Biochemist: The target is a bacterial stress-response A/B barrel domain-containing protein: MYKHIVLWKLKDEAGGMNKAELAVEVKRRLDELPAIISEVSGYEVAINIGAYGASFFDVSLIASYPDEEAFKRYCVYPEHDAVVAYIQSVTVAEEIVDYIV

The starting binder is a nanobody, numbered sequentially: DVQLVESGGGLVQPGGSLRLSCAASGFTLIDRLTGWFRQAPGKEREFIGAISRGGGETFYAVSEWGRFTISRDNSKNTLYLQMNSLRPEDTAVYYCAAGGEYGYGFGLRGDYWGQGTLVTVSS

Computed backbone of the complex, before any changes:
Amino acid sequence: MYKHIVLWKLKDEAGGMNKAELAVEVKRRLDELPAIISEVSGYEVAINIGAYGASFFDVSLIASYPDEEAFKRYCVYPEHDAVVAYIQSVTVAEEIVDYIV
Amino acid sequence: DVQLVESGGGLVQPGGSLRLSCAASGFTLIDRLTGWFRQAPGKEREFIGAISRGGGETFYAVSEWGRFTISRDNSKNTLYLQMNSLRPEDTAVYYCAAGGEYGYGFGLRGDYWGQGTLVTVSS
């Protein structure tokens, strides 16, 4: 099982939206992908609630795929390209951890 | 060897227009999400827009729509940025970028980047 974890730090504002609104919009767009792309076996997008004085990212994705080939097929869907382009327009940092279980 | 080379930058007056080019070698742009970024002095890199694999769709940053147009000539393996109604705040180094073969994000450190072309908008 291929696991894909991504963290995003969003801009303070973009396109008339503040950071909280941007986080909701990023989650909404990401959540549309599992219905279109059957390669995904687990998929969770969450918005940060932590406030205890650490440096936080704003949105997370935890996704699972049957194998690395399924992950690669997911990455080249046109719908995935569209979401990636949107996220780039509103993000300042991205960190990724991929592993196999 | 994979390479992206930007050209077409220079000094332009406010209200003017400029077309940037990004020639790719060692790989084919049509197979990748490709696009433009810019970085003004002392600022974070800013996404301008991108064109999809196959060229069917263009995507623009929510804040940059209307003055800039992205296009690609697949026969020349070249990406373009048409910039109109230029303003002093458009002064920046402009970079083209291409995502990885499998679409592992776009705009990441591991993507292919050009060396950049300077655009200066000044009277």
């Amino acid at each position: 099982m291929y696991k894909h974890i991504v963290l995003w730090k969003l801009k303070d504002e973009a396109g008339g939206m503040n950071k909280a609104e941007l986080a909701v919009e990023v989650k909404r767009r990401l959540d549309e992908l599992p219905a279109i792309i059957s390669e995904v076996s687990g998929y969770e997008v969450a918005i940060n609630i932590g406030a205890y004085g650490a440096s936080f990212f704003d949105v997370s994705l935890i996704a699972s795929y049957p194998d690395e080939e399924a992950f690669k097929r997911y990455c080249v869907y046109p719908e995935h390209d569209a979401v990636v382009a949107y996220i780039q327009s509103v993000t300042v940092a991205e960190e990724i951890v991929d592993y196999i279980v | 060897d994979v390479q992206l080379v930007e050209s077409g930058g220079g000094l332009v007056q406010p209200g003017g227009s400029l077309r940037l080019s990004c020639a790719a070698s060692g790989f084919t742009l049509i197979d990748r999400l490709t696009g433009w970024f810019r970085q003004a002095p002392g600022k974070e890199r800013e996404f301008i827009g991108a064109i999809s694999r196959g060229g069917g769709e263009t995507f623009y940053a929510v804040s940059e729509w209307g003055r800039f147009t992205i296009s690609r000539d697949n026969s020349k393996n070249t990406l373009y940025l048409q910039m109109n109604s230029l303003r002093p705040e458009d002064t920046a180094v402009y970079y083209c970028a291409a995502g990885g073969e499998y679409g592992y994000g776009f705009g990441l450190r591991g993507d292919y980047w050009g060396q950049g072309t300077l655009v200066t908008v000044s009277s």

Where does it sit?

Structural biologist: Mainly on the target's helices, from Phe71 to Ser89, reaching a strand at Glu94. All structures and effects here are predictions, untested by experiment. The starting binder is our first reference.

Biochemist: What about changing its CDR3 with glutamate 101 to proline, leucine 108 to glutamine and glycine 110 to phenylalanine?

Structural biologist: Glu101 grazes target Val76, Leu108 rests against Glu94, and Gly110 has no steady partner. Predicted affinity falls sharply. No reliable pose emerges, so contacts cannot explain why.

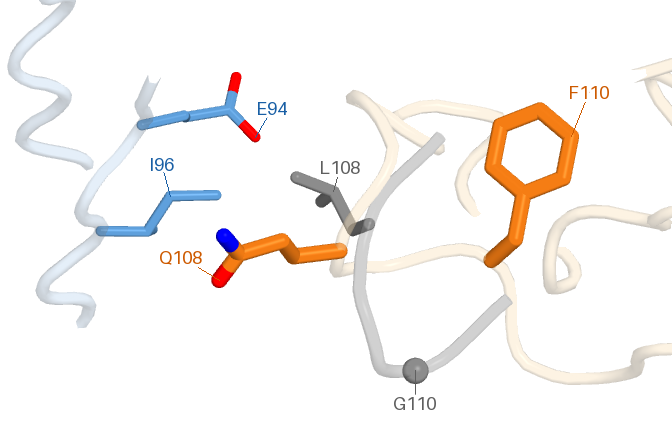
Leucine 108 to glutamine and glycine 110 to phenylalanine near Glu94 and Ile96, with old side chains gray, new ones orange and target residues blue. Only one of the repeated predictions is pictured each time, with dashes for its possible hydrogen bonds; the text counts only contacts that most of the models share.

Biochemist: And leucine 33 to phenylalanine, glycine 105 to proline and glycine 110 to serine?

Structural biologist: Leu33, in CDR1, meets target Asp81 and Val84; neither glycine makes lasting contact. Predicted affinity rises, and this variant becomes the reference. Phe33 keeps both partners, Pro105 reaches target Phe71 and Ile96, and Ser110 stays free. Binder Glu46 gains a salt bridge to target Lys11. Proline may stiffen the loop while covering nonpolar surface, though no edit is isolated.

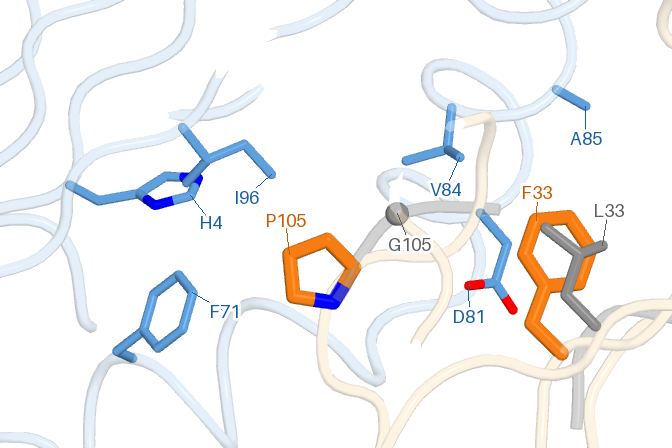
Leucine 33 to phenylalanine and glycine 105 to proline, with target Phe71, Asp81, Val84 and Ile96.

Biochemist: Serine 52 to tyrosine, tyrosine 104 to aspartate and glycine 107 to histidine?

Structural biologist: Tyr104 hydrogen-bonds to target Glu68 and leans on Lys72. Ser52 skims target Asp81, as Gly107 does Gln88 and Glu94. The predicted effect is strongly negative. Placement is uncertain, but aspartate might repel Glu68.

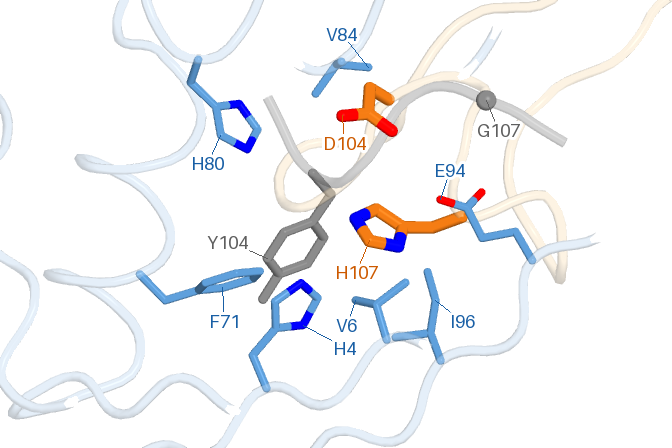
Glycine 107 to histidine and tyrosine 104 to aspartate, overlaid on the reference pose near target Phe71 and Glu94.

Biochemist: How about arginine 53 to methionine, phenylalanine 59 to tryptophan and tyrosine 104 to asparagine?

Structural biologist: In CDR2, Arg53 salt-bridges target Asp81, touches Val76 and hydrogen-bonds to Cys75's backbone, while Phe59 covers target Asp81, Ala82 and Ala85. Replacing them along with Tyr104 is expected to hurt badly. No dependable pose results; methionine's missing charge may contribute.

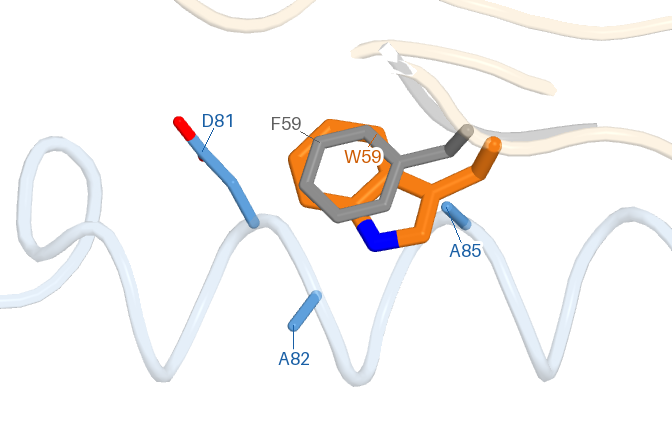
Phenylalanine 59 to tryptophan beside target Asp81, Ala82 and Ala85.

Biochemist: Arginine 53 to glutamine, phenylalanine 59 to threonine and glycine 107 to aspartate?

Structural biologist: The first two share target Asp81, and Gly107 lies near Glu94. Predicted affinity falls steeply, leaving the pose unresolved. A more negative binder plausibly suits this acidic surface poorly.

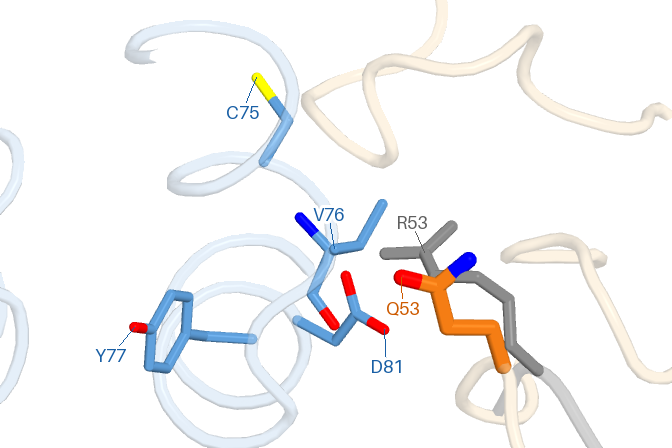
Arginine 53 to glutamine beside target Cys75, Val76 and Asp81.

Biochemist: What of phenylalanine 33 to leucine, phenylalanine 106 to histidine and leucine 108 to lysine?

Structural biologist: Both rings touch target Val84. Leu108 contacts target Val92 and Ala93, its backbone hydrogen-bonding to Gln88. These edits are expected to hurt greatly. The binder shifts: His106 hydrogen-bonds to target Gln88 and Glu94, and Lys108 salt-bridges Glu94. But positions 33 and 106 leave Val84, and binder Arg109 loses its bonds to target Glu94 and Glu95. The new polar contacts apparently cannot compensate.

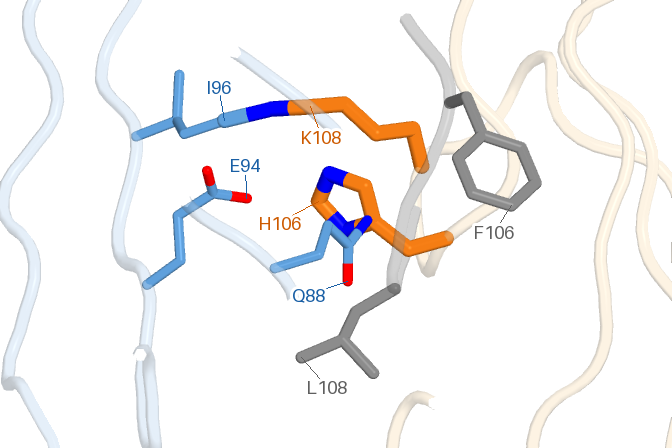
Leucine 108 to lysine and phenylalanine 106 to histidine near target Gln88 and Glu94, with the old binder overlaid on the new pose.

Biochemist: Phenylalanine 33 to leucine, phenylalanine 59 to tryptophan and tyrosine 104 to leucine?

Structural biologist: The phenylalanines meet the target helix around Asp81; Tyr104 holds Glu68 and Lys72. Predicted affinity falls. Leu33 and Trp59 keep their partners, but Leu104 disengages and binder Glu46 loses its salt bridge. Losing tyrosine's ring and hydroxyl may matter.

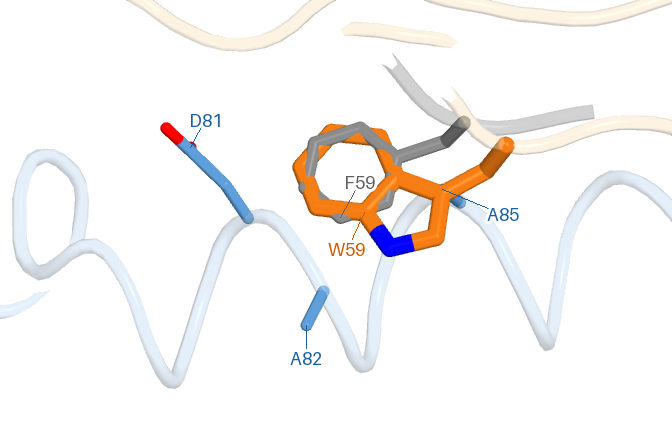
Phenylalanine 59 to tryptophan, with target Asp81, Ala82 and Ala85.

Biochemist: And tyrosine 102 to aspartate, tyrosine 104 to glutamate and leucine 108 to asparagine?

Structural biologist: Both tyrosines lie against target Lys72, and Leu108 against Val92 and Ala93. The predicted effect is negative. Asp102 salt-bridges Lys72 and Glu104 hydrogen-bonds to target His4 and His80, but Asn108 lets go. A looser hold on the strand may outweigh those gains.

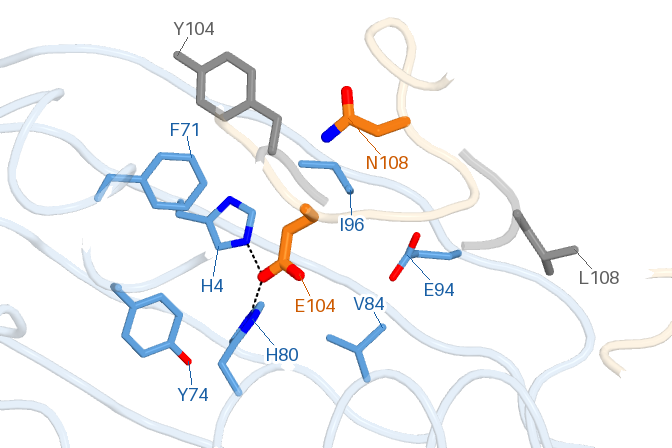
Tyrosine 104 to glutamate and leucine 108 to asparagine, with target His4, His80 and Glu94.

Biochemist: Arginine 53 to phenylalanine, phenylalanine 106 to valine and leucine 108 to valine?

Structural biologist: Their target partners include Asp81, Val84 and Val92, respectively. Predicted affinity falls a long way. Without a trustworthy pose, I can only suspect the lost charge and shorter side chains.

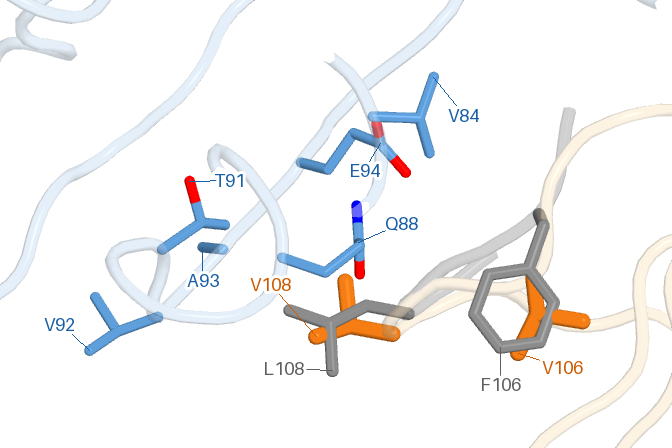
Leucine 108 to valine and phenylalanine 106 to valine, with target Val84, Gln88 and Val92.

Biochemist: What about phenylalanine 33 to glycine, tyrosine 102 to leucine and phenylalanine 106 to asparagine?

Structural biologist: Phe33 and Phe106 share target Val84, and Tyr102 meets Lys72. This is expected to hurt severely. The binder finds no convincing position, perhaps because so much aromatic surface disappears.

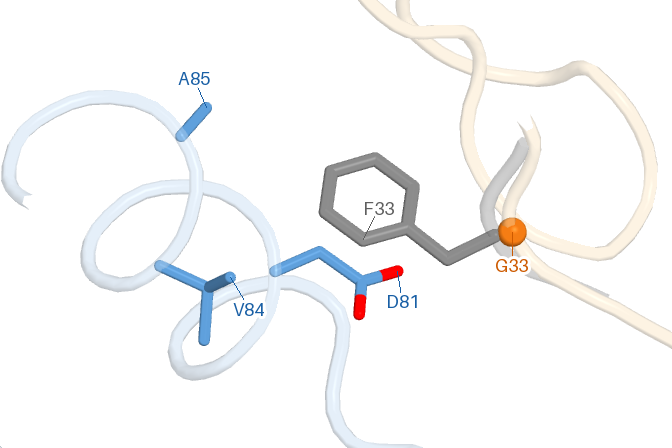
Phenylalanine 33 to glycine, overlaid on the reference pose near target Asp81 and Val84.

Biochemist: Arginine 32 to tyrosine, leucine 108 to arginine and aspartate 111 to lysine?

Structural biologist: Only Leu108 steadily engages the target, at Gln88, Val92 and Ala93. The predicted effect is positive, and all three edits enter the reference. Arg108 keeps those contacts, hydrogen-bonds to the backbones of target Gln88 and Thr91, and lies against Thr91 and Glu94. Its length and hydrogen-bond donors probably help, although Tyr32 and Lys111, both without partners, could act indirectly. Binder Glu46 loses its salt bridge, which therefore seems dispensable.

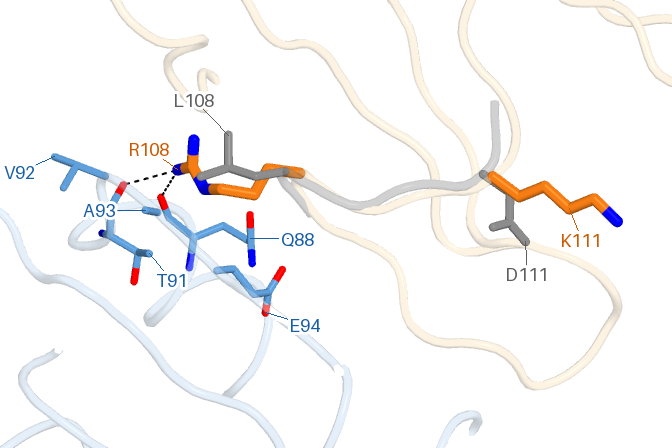
Leucine 108 to arginine and aspartate 111 to lysine, with target Gln88, Thr91 and Glu94.

Biochemist: Phenylalanine 59 to asparagine, tyrosine 104 to arginine and arginine 108 to histidine?

Structural biologist: Phe59 now covers target Ala82 and Ala85, Tyr104 meets Glu68 and Lys72, and Arg108 holds Gln88 and the strand. Predicted affinity falls heavily. No clear pose remains to show why.

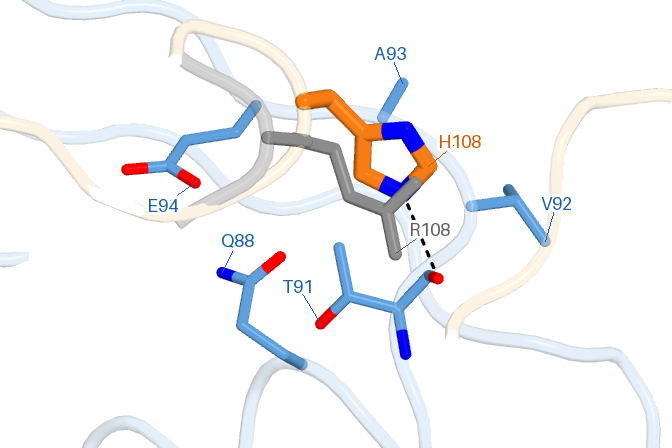
Arginine 108 to histidine beside target Gln88, Thr91 and Glu94.

Biochemist: How about glutamate 101 to arginine, proline 105 to glycine and arginine 108 to glutamate?

Structural biologist: Glu101 is free, Pro105 sits on target Phe71 and Cys75, and Arg108 spans Thr91 to Glu94. The predicted effect is large and negative. Arg101 and Gly105 lack partners; Glu108 hydrogen-bonds to target Gln88 and Glu94 but loses the packing. A floppier loop burying less surface could explain it.

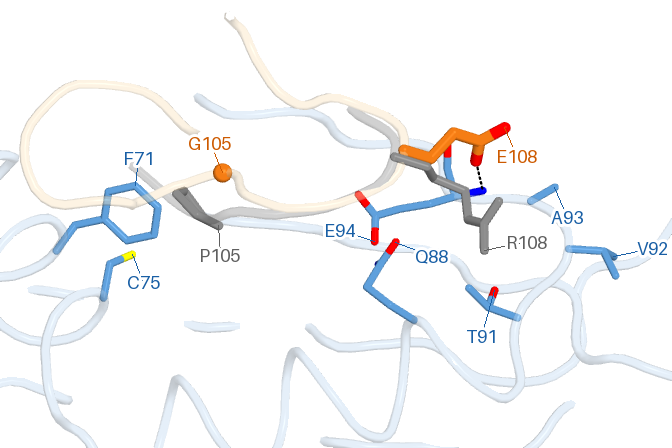
Arginine 108 to glutamate and proline 105 to glycine, with target Phe71, Cys75 and Glu94.

Biochemist: Phenylalanine 33 to histidine, glycine 107 to alanine and arginine 109 to proline?

Structural biologist: Phe33 meets target Asp81 and Val84; Gly107 grazes Gln88. Arg109 salt-bridges target Glu95, hydrogen-bonds to Glu94's backbone and touches Ile96. The edits are expected to hurt considerably. The pose is doubtful, but proline could supply neither of arginine's polar bonds.

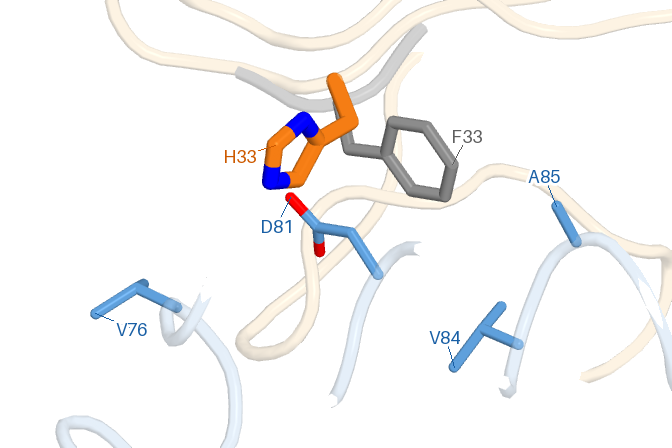
Phenylalanine 33 to histidine, overlaid on the reference pose near target Asp81 and Val84.

Biochemist: And phenylalanine 33 to proline, phenylalanine 106 to glutamate and arginine 109 to asparagine?

Structural biologist: Both rings cover target Val84, while Arg109 pairs with Glu95. Predicted affinity falls sharply, with no credible placement. Glutamate is probably a poor neighbour for that valine.

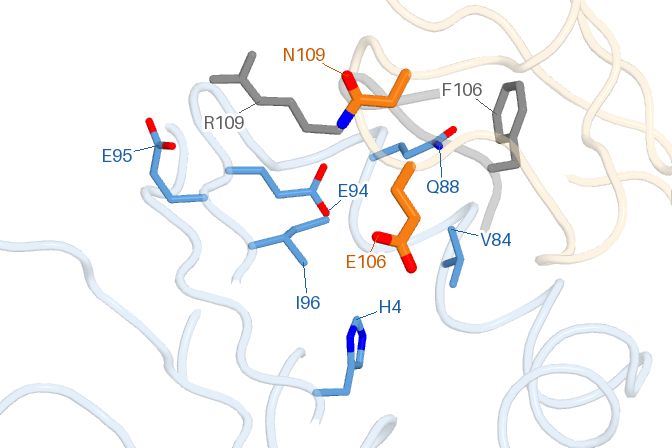
Phenylalanine 106 to glutamate and arginine 109 to asparagine, with target Val84 and Glu95.

Biochemist: Arginine 53 to histidine, glycine 107 to glutamate and arginine 109 to histidine?

Structural biologist: The arginines pair with target Asp81 and Glu95; Gly107 skims Gln88. The predicted effect is strongly negative. Both histidines make only glancing contact, and Glu107 touches target Ile96 but approaches Glu94. Lost salt bridges and charge repulsion likely combine.

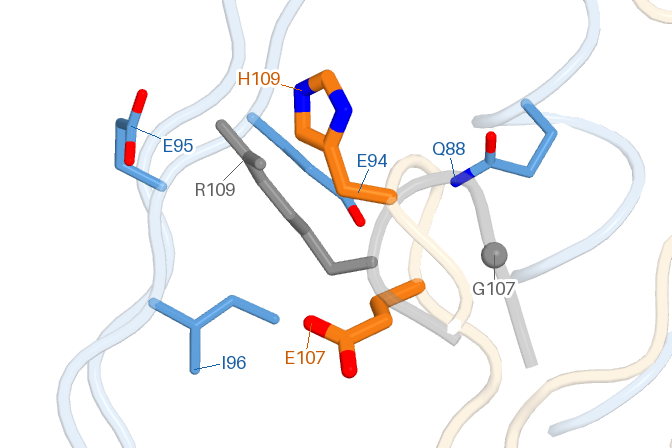
Arginine 109 to histidine and glycine 107 to glutamate, with target Glu94, Glu95 and Ile96.

Biochemist: What of arginine 53 to histidine, glycine 103 to glutamate and proline 105 to leucine?

Structural biologist: Arg53 holds target Val76 and Asp81; Gly103 brushes the helix where Pro105 meets target Phe71 and Cys75. Predicted affinity falls. Here His53 keeps both partners, hydrogen-bonding to Asp81, while Glu103 is free and Leu105 only grazes target Ile96. Hydrogen bonds may not repay the lost salt bridge and proline packing.

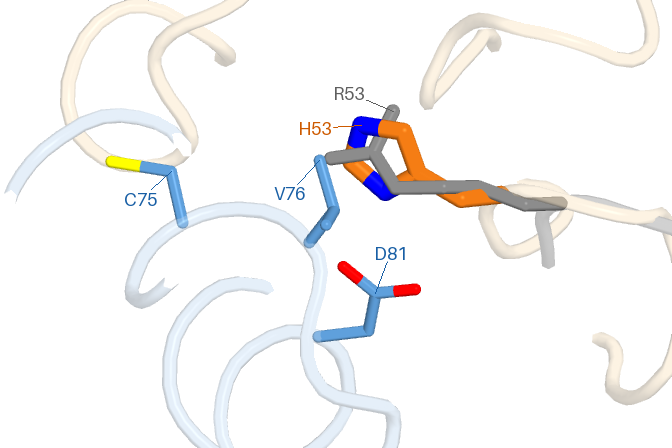
Arginine 53 to histidine beside target Val76 and Asp81.

Biochemist: Arginine 53 to leucine, glycine 103 to lysine and arginine 109 to leucine?

Structural biologist: Again the arginines pair with target Asp81 and Glu95, and Gly103 brushes the helix. This is expected to hurt badly. Leu53 and Lys103 hardly reach the target. Leu109 lies along target Glu94 to Ile96 without polar bonds, suggesting that packing alone is insufficient.

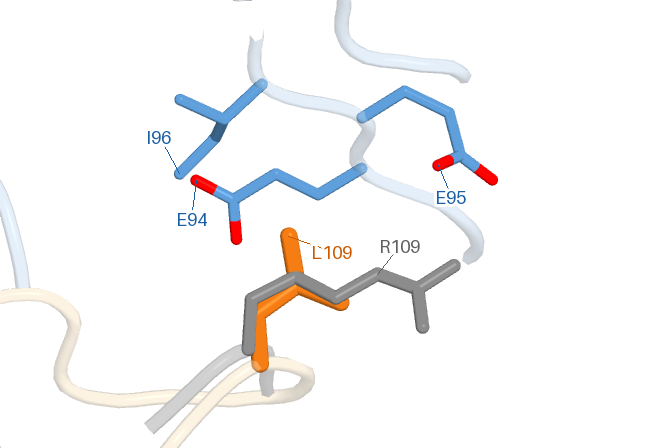
Arginine 109 to leucine beside target Glu94, Glu95 and Ile96.

Biochemist: Which design comes out best?

Structural biologist: The one combining arginine 32 to tyrosine, leucine 33 to phenylalanine, glycine 105 to proline, leucine 108 to arginine, glycine 110 to serine and aspartate 111 to lysine: DVQLVESGGGLVQPGGSLRLSCAASGFTLIDYFTGWFRQAPGKEREFIGAISRGGGETFYAVSEWGRFTISRDNSKNTLYLQMNSLRPEDTAVYYCAAGGEYGYPFGRRSKYWGQGTLVTVSS

Its predicted affinity is far above the starting binder's, with moderate confidence in the modelled interface.

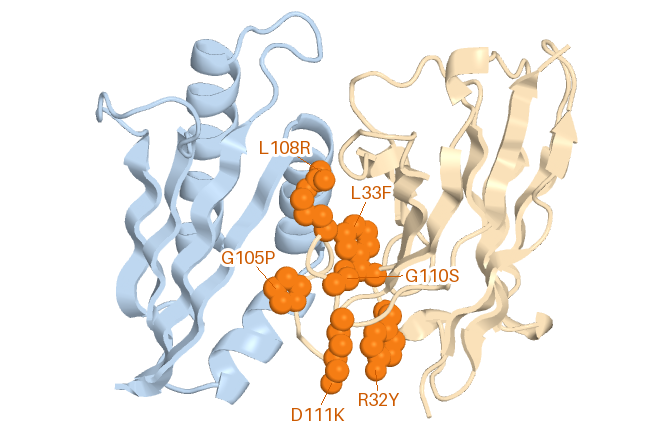
The final complex, with the target pale blue, the binder pale orange and side chains differing from the start as orange spheres.

Biochemist: So what does this target want?

Structural biologist: The predictions favor nonpolar packing on its helices: binder Phe33 and Phe106 on Val84, binder Phe47 and Phe59 around Ala85, and binder Pro105 on Phe71 and Cys75. Binder Tyr104 offers a ring to Lys72 and a hydrogen bond to Glu68. They also favor arginines at binder positions 53 and 109, pairing with target Asp81 and Glu95, and at 108, bonding to the backbone of target Gln88 and Thr91.

They disfavor stripping those rings or charges, or adding acidic side chains to CDR3, especially near target Glu94. Because the edits come in groups, each single-position preference remains an inference.